Mutations in a nanobody designed against a bacterial ABM domain-containing protein

Target, an ABM domain-containing protein: MFLVIWKFEINEKLQKEFEELYGQNGKWVKLFKNDNSYIKTELIKDISQPNIYVTIDHWKSKSIYEKFLKESKVQFEIIDQEGEGLTKSEIKIGWFETLENI

Starting nanobody, numbered sequentially along the chain: EVQLVESGGGLVQPGGSLRLSCAASGFRFKRYVMAWFRQAPGKEREFVAESEAYRPTKYGASVVGRFTMSRDDSKNTVYLQMNSLRAEDTAVYYCAAKSIHENSDIFDYWGQGTLVTVSS

This is the structural model for those sequences.
């Protein structure tokens, strides 16, 4: 399993809008669901820092995710631009693979 | 259309200083890793510095302590302050960019370059 993990500090007055865009019924998940290799997105909130969110995007493989980025570039950039004003910072934590049988 | 335009190159004496600029357009600047590379005649292109939003700047070993890269997101511009210049710093300096959404060492966009000559 392949994971893409992002950390966000949100504009505190736009919390509802951020959660709508990045949540299960938001435009990001709708875009990702068009690809059969997409599994799910977890949107989680730091208990100690209420303006800090993390997304964990689950994909079947790295190579398919890379193909998705190339094929969906226009729609990806439209949604990314729509969300830019909702956050004070966006940091890629990284790309990860789960370890099988550990 | 993506454009990267370097400026500020020129002739300078050893021990001198120059400040390079790279103005970017055609992409969302905060979403890109910006870098400086250089290429001397007959040599391979060398990494100089890179800057990503919210992360520390990285430097090539040959320039650390002498060069400072900075980023101004409001002007879509990166800078390279070059101090204590040496003859071996003579090269064409290139600005480059890659998306933060890709996990590759390959830079997709390149400027035309600006020549820096360090000579007495």
């Amino acid at each position: 399993m392949f994971l893409v993990i992002w950390k966000f500090e949100i504009n505190e007055k736009l919390q509802k809008e951020f959660e709508e865009l990045y949540g299960q019924n938001g435009k990001w998940v709708k875009l990702f669901k068009n690809d059969n290799s997409y599994i799910k997105t977890e949107l989680i909130k730091d208990i100690s820092q209420p303006n800090i969110y993390v997304t964990i995007d689950h994909w079947k493989s790295k190579s398919i995710y890379e193909k998705f980025l190339k094929e969906s570039k226009v729609q990806f950039e439209i949604i990314d631009q729509e969300g830019e004003g909702l956050t004070k910072s966006e940091i890629k934590i990284g790309w990860f693979e789960t370890l099988e049988n550990i | 259309e993506v454009q990267l335009v370097e400026s500020g190159g020129g002739l300078v004496q050893p021990g001198g200083s120059l400040r390079l600029s790279c103005a970017a357009s055609g992409f969302r600047f905060k979403r890109y890793v910006m870098a400086w590379f250089r290429q001397a005649p007959g040599k391979e292109r060398e990494f100089v510095a890179e800057s990503e939003a919210y992360r520390p700047t990285k430097y090539g070993a040959s320039v650390v302590g002498r060069f400072t890269m900075s980023r101004d997101d409001s002007k879509n511009t990166v800078y390279l302050q070059m101090n204590s210049l040496r003859a071996e710093d003579t090269a064409v300096y290139y600005c480059a960019a890659k998306s933060i959404h890709e996990n590759s060492d390959i830079f997709d966009y390149w400027g035309q370059g600006t020549l820096v000559t360090v000579s007495s």

All structures and effects on binding were computed rather than measured, and may not hold in an experiment.

Round 1. Our model estimated that R28→Q + K30→S + Y32→R + Y54→H diminished binding relative to the starting design. Binder R28, in CDR1, had formed salt bridges with target D80 and E84, while binder Y54, in CDR2, had rested on the target strand at S89, E90 and I91. The variant could not be placed reliably, so its contacts were unknown. Removing positive charge beside the acidic residues may have contributed, and the starting design remained the current lead.

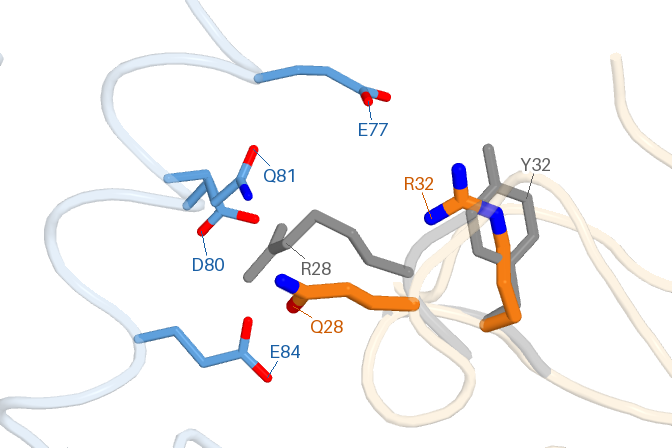
R28→Q and Y32→R laid onto the earlier pose near target E77, D80, Q81 and E84, with old side chains gray, new ones orange and target residues blue. Dashes in these pictures mark polar contacts in a single prediction; some don't hold up in repeat predictions, and the text doesn't count them.

Round 2. With R28→H + R31→K + Y32→H + E102→L engineered in, the nanobody was predicted to be a looser partner for the target. Binder R31 had paired with target D80 and E90, and the backbone of binder E102 had hydrogen-bonded to target K92. No dependable pose emerged. Lysine keeps the charge at position 31, but a mostly neutral histidine would probably not sustain the salt bridges of R28.

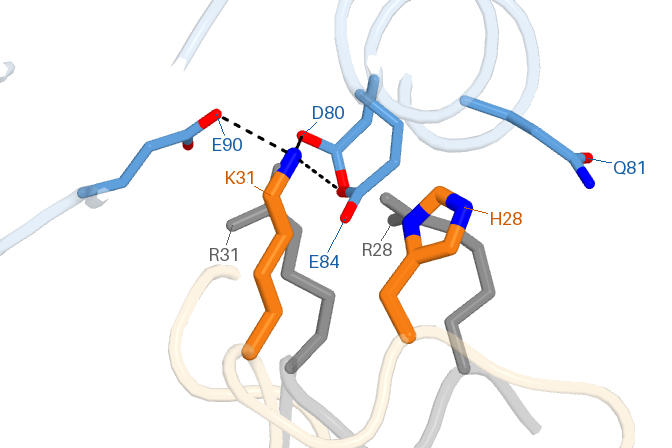
R28→H and R31→K with target D80, Q81, E84 and E90.

Round 3. The binder with R28→Q + R31→M + Y32→T + H101→Y was a weaker predicted hit than the current lead. It gave up the CDR1 arginines that had faced the target's acidic residues, and altered CDR3 where H101 had lain against target W6 and F76. Its placement was uncertain, and no single mutation could be blamed.

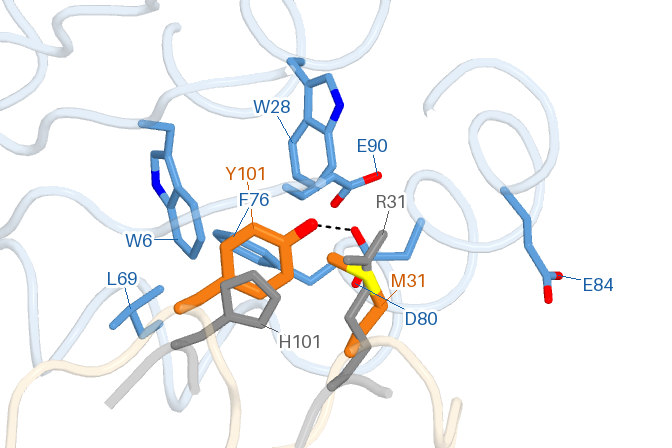
H101→Y and R31→M with target W6, F76, D80 and E90.

Round 4. Against the target, H101→F made for a far better binder in the prediction. The phenylalanine kept the histidine's packing on target W6 and F76 and also reached target D80. A slightly larger, nonpolar ring probably suited these aromatic neighbours better than an imidazole, whose nitrogens are costly to bury without partners. The mutation was carried forward.

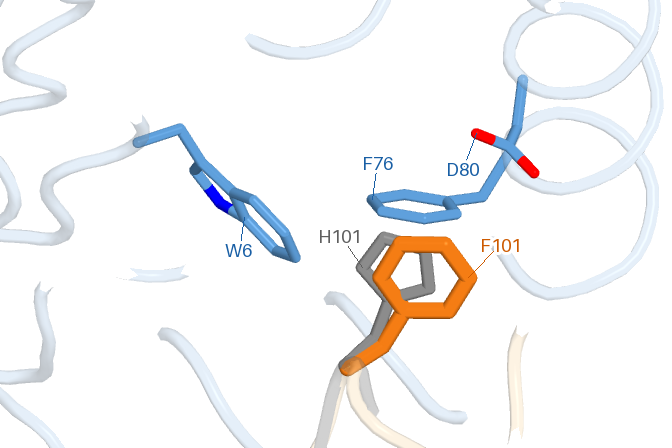
H101→F with target W6, F76 and D80.

Round 5. For the R28→N + Y54→S + I100→R + N103→L variant, the computed strength of binding grew. Binder R100 still lay against target W6 and added salt bridges to D80 and E90, while binder L103 extended its packing from target W95 to F2, K62 and E66. Binder N28 exchanged the arginine's salt bridges for a hydrogen bond to target E84, and binder S54 only grazed the strand that tyrosine had covered. Elsewhere, binder K30 and Y32 gained polar contacts with target E84 and E77, respectively. The CDR3 gains plausibly outweighed the losses, although no mutation was isolated. All four entered the current lead.

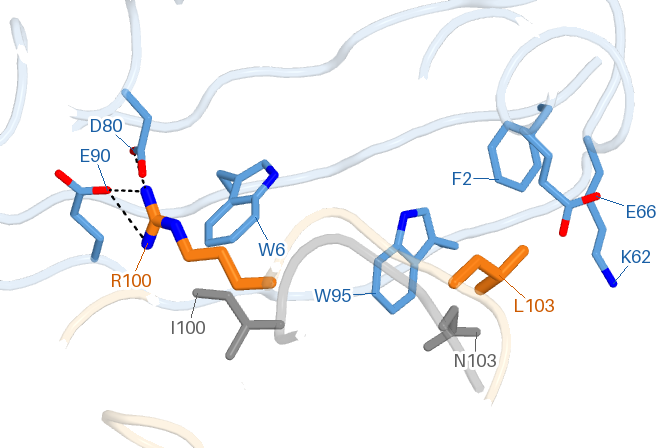
I100→R and N103→L with target F2, W6, D80, E90 and W95.

Round 6. Our model estimated that K30→E + D108→E greatly diminished binding. Binder K30 had formed a salt bridge with target E84, and glutamate put a like charge beside that residue instead. Binder position 108 kept its salt bridge to target K73, making repulsion at position 30 the likelier cause. Binder F101 also lost its backbone hydrogen bond to target Y65.

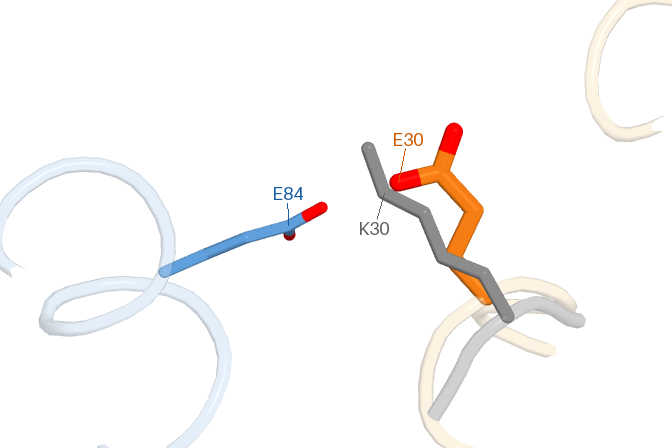
K30→E with target E84.

Round 7. Once R100→E + F101→I + L103→I + D108→N was introduced, the target was expected to find the nanobody a far looser partner. The complex could not be modelled with confidence. Judging from the current lead, the mutations put an acid near target D80 and E90, withdrew the ring from among target W6, W28, L69 and F76, and neutralized the partner of target K73. Any of these could have been costly.

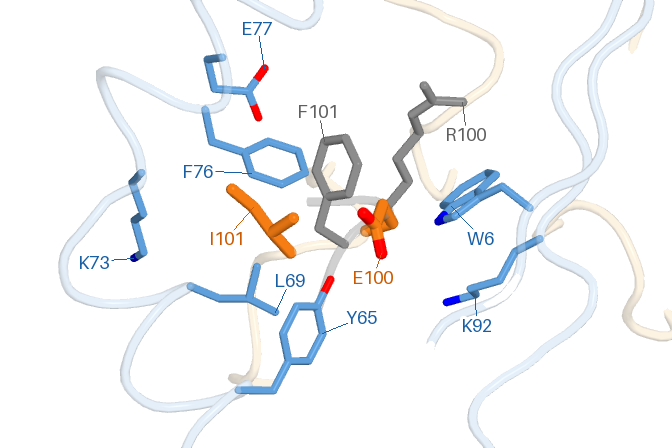
F101→I and R100→E with target W6, Y65, L69 and F76.

Round 8. The binder with E52→M + R55→N was a far stronger predicted hit than the current lead. Binder E52 had formed a salt bridge with target K92, whereas methionine packed against both K92 and W6. Binder N55 preserved the hydrogen bond to the backbone of target K92 and leaned on I91. Between them, binder A53 met target W6, and binder S54 made a backbone-to-backbone hydrogen bond with target E90. A closer fit of CDR2 along the strand appeared to outweigh the losses, which included the bridge from binder R100 to target D80. Both mutations were carried forward.

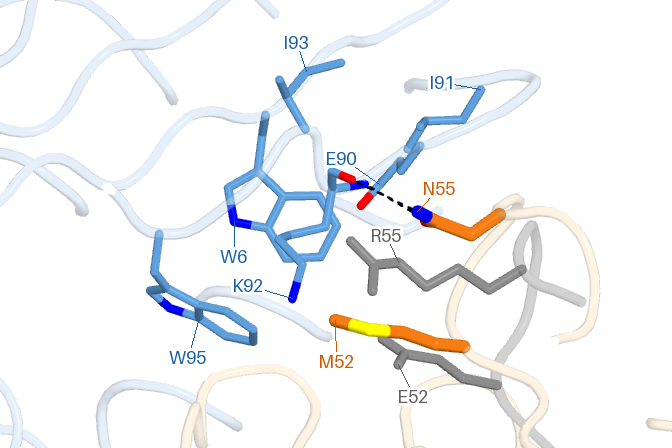
R55→N and E52→M with target W6, E90, I91 and K92.

Round 9. Against the target, R31→Y made for a far worse binder in the model. Binder R31 had bridged to target D80 and E90 and lain against E84, but tyrosine merely rested on D80. The hydrogen bond from binder N28 to target E84 also disappeared, and a restored bridge from binder R100 to target D80 did not compensate. This single mutation suggested that the acidic patch favored positive charge over aromatic bulk.

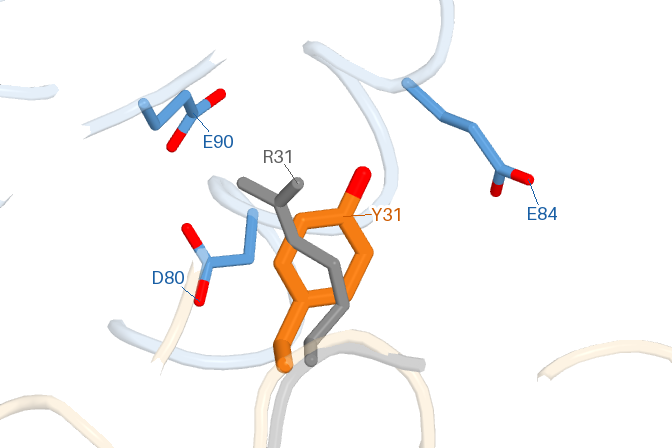
R31→Y with target D80, E84 and E90.

Round 10. For the R31→N + M52→Y variant, the predicted strength of binding shrank sharply. No trustworthy pose was obtained. Asparagine is short and uncharged, so it could not have reproduced the salt bridges to target D80 and E90. A rigid tyrosine may also have fitted poorly where the flexible methionine had met target W6 and K92.

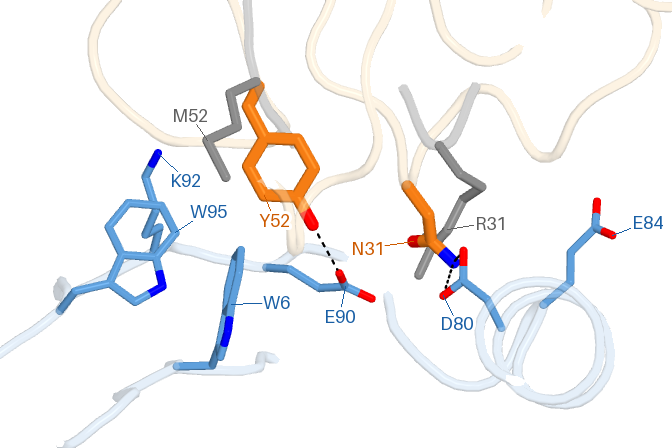
R31→N and M52→Y with target W6, D80, E90 and K92.

Round 11. Our model estimated that Y32→I + F101→L greatly reduced binding. Binder Y32 had hydrogen-bonded to target E77, and binder F101 had sat among target W28, L69, F76 and D80. The variant's position on the target was unresolved. Isoleucine has no hydroxyl to donate, and leucine may have filled the hydrophobic site less fully, but the two effects could not be separated.

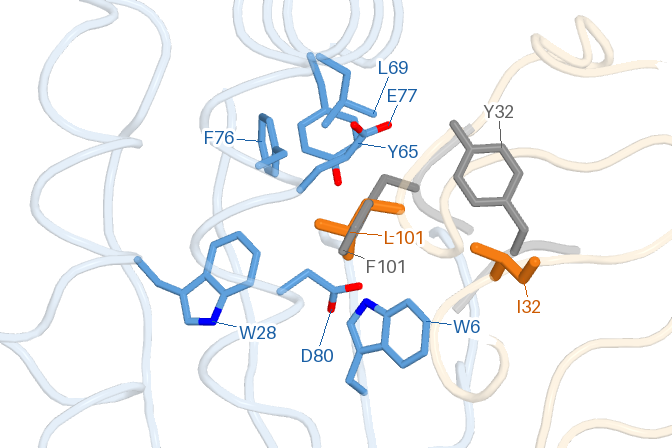
F101→L and Y32→I with target W28, L69, F76 and E77.

Round 12. Engineering in N28→H + N55→Y + F101→A + E102→K was predicted to give the target a much looser partner. Binder E102 had been close to the like-charged target E66, so lysine could in principle have relieved a repulsion. However, alanine removed the ring at position 101, and the asparagines that had hydrogen-bonded to target E84 and K92 were replaced. Without a reliable structure, any local benefit of the lysine remained unknown.

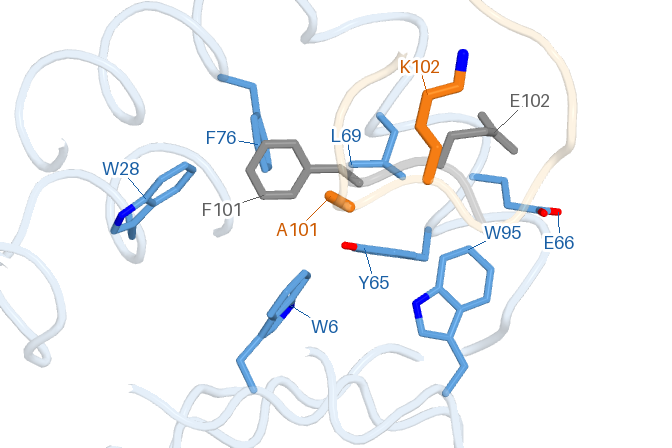
F101→A and E102→K with target W28, E66, L69 and F76.

Round 13. The binder with Y32→S + R100→E was computed to be a far weaker hit than the current lead. Binder R100 had lain against target W6 and paired with E90, which a glutamate would be expected to repel. Serine was probably too short to reach target E77 as tyrosine had. Both explanations rested on the old contacts, since the variant found no convincing pose.

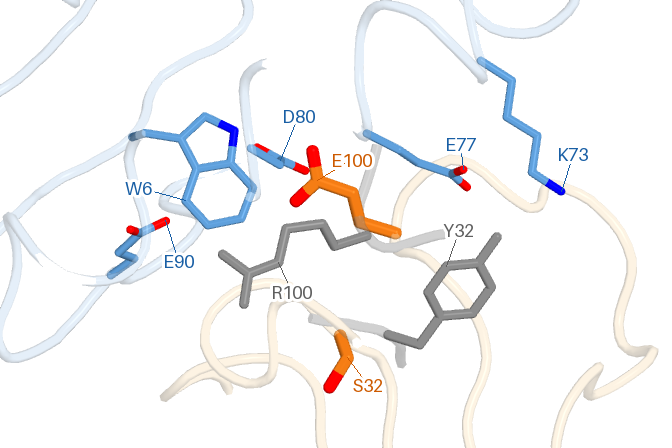
R100→E and Y32→S with target W6, E77, D80 and E90.

Round 14. Against the target, M52→F + R100→Y + F101→Y + L103→R made for a much poorer predicted binder. Its contacts could not be assigned with confidence. The mutations removed a positive partner of target E90, added a hydroxyl to the ring that had faced target W28, L69 and F76, and introduced a charge where leucine had touched target F2, Y65 and W95. Polar groups may have been unwelcome at those hydrophobic sites, as may a stiffer side chain at binder position 52.

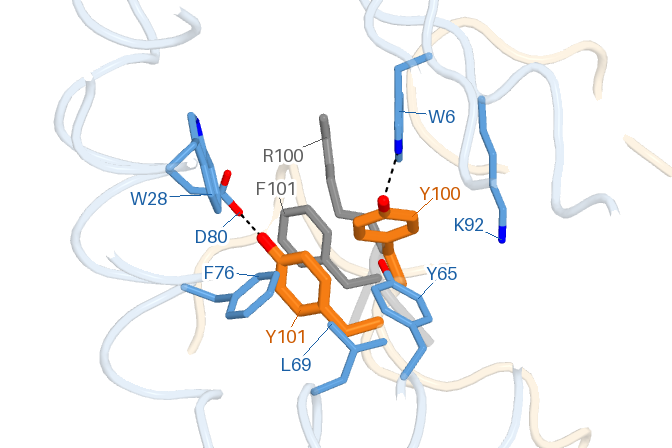
F101→Y and R100→Y with target W6, W28, L69, F76 and D80.

Round 15. For the R31→Q + R100→Q + F101→L + L103→A variant, the modelled strength of binding fell steeply. Binder Q31 and Q100 touched target D80 and W6, respectively, but the salt bridges were gone. Binder L101 kept target L69 and F76 while losing W28 and D80, and binder A103 reached only target W95. The bridge from binder D108 to target K73 was also lost. Reduced charge and thinner packing probably both contributed.

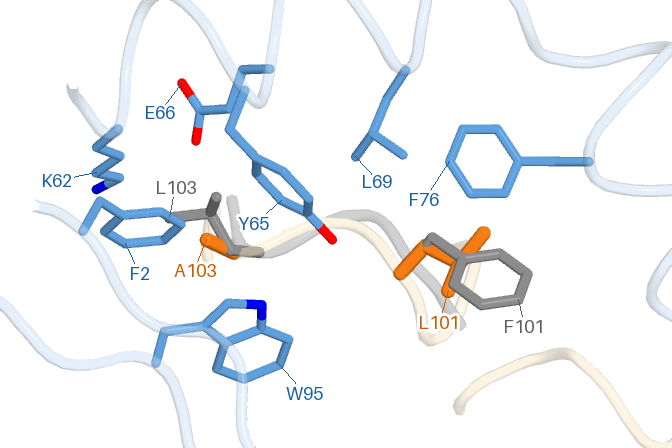
F101→L and L103→A with target F2, Y65, L69, F76 and W95.

Round 16. Our model estimated that Y32→R + M52→S severely weakened binding. Binder R32 replaced the tyrosine's hydrogen bond to target E77 with a salt bridge, but binder S52 made no lasting contact where methionine had met target W6 and K92. Binder A53 also left target W6, and binder S54 lost its packing on target S89 and its backbone pairing with E90. This loosening of CDR2 seemed to cost more than the new salt bridge supplied.

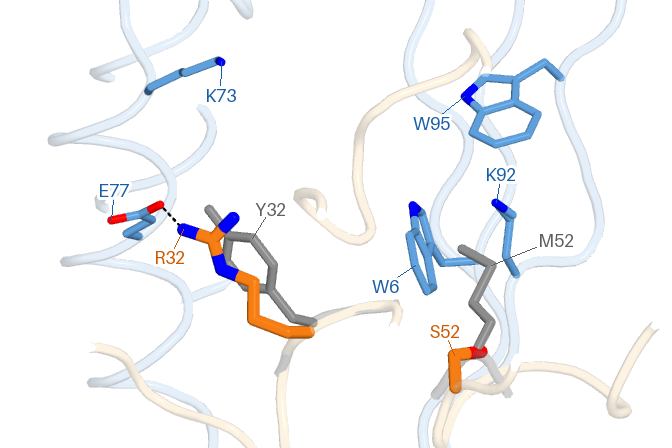
Y32→R and M52→S with target W6, E77 and K92.

Round 17. With Y32→F + R100→Q built in, the nanobody was expected to be a far looser partner. Lacking the hydroxyl, binder F32 lost the hydrogen bond to target E77 and scarcely reached it. Binder Q100 stayed on target W6 and hydrogen-bonded to D80 but gave up the salt bridge to E90, while binder M52 lost contact with target W6. The hydroxyl, the charge or both apparently mattered.

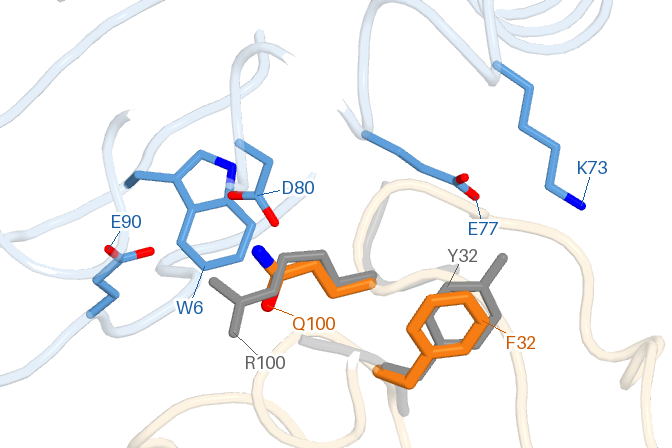
R100→Q and Y32→F with target W6, E77, D80 and E90.

The best design overall came from round 8 and carried R28→N + E52→M + Y54→S + R55→N + I100→R + H101→F + N103→L. It was predicted to bind far better than the starting nanobody, with a confidently modelled interface.

Final nanobody: EVQLVESGGGLVQPGGSLRLSCAASGFNFKRYVMAWFRQAPGKEREFVAESMASNPTKYGASVVGRFTMSRDDSKNTVYLQMNSLRAEDTAVYYCAAKSRFELSDIFDYWGQGTLVTVSS

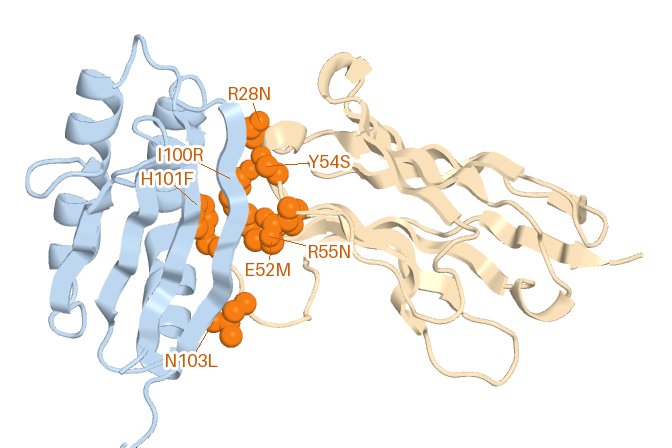
The final complex, with the target pale blue, the binder pale orange and side chains that differ from the start as orange spheres.

The predictions favored a binder that met the target's acidic patch with positive charges and hydrogen-bond donors. Binder R31 paired with target D80 and E90, and binder R100 with E90, while binder Y32 and N28 hydrogen-bonded to target E77 and E84, respectively. Binder D108 complemented target K73. In CDR3 the predictions favored phenylalanine at 101, against target W28, L69 and F76, and leucine at 103, against target F2, Y65 and W95. In CDR2 they favored a flexible, nonpolar methionine at 52, on target W6 and K92, followed by compact residues at 53 to 55 that lay close to the target's strands.

Only the preferences at binder positions 31 and 101 were isolated by single mutations, and the rest were inferred from combinations. The predictions disfavored variants with acids at binder positions 30 or 100, neutral replacements for R31 or R100, loss of the tyrosine at 32, serine or aromatic rings at 52, smaller side chains at 101, and alanine or arginine at 103.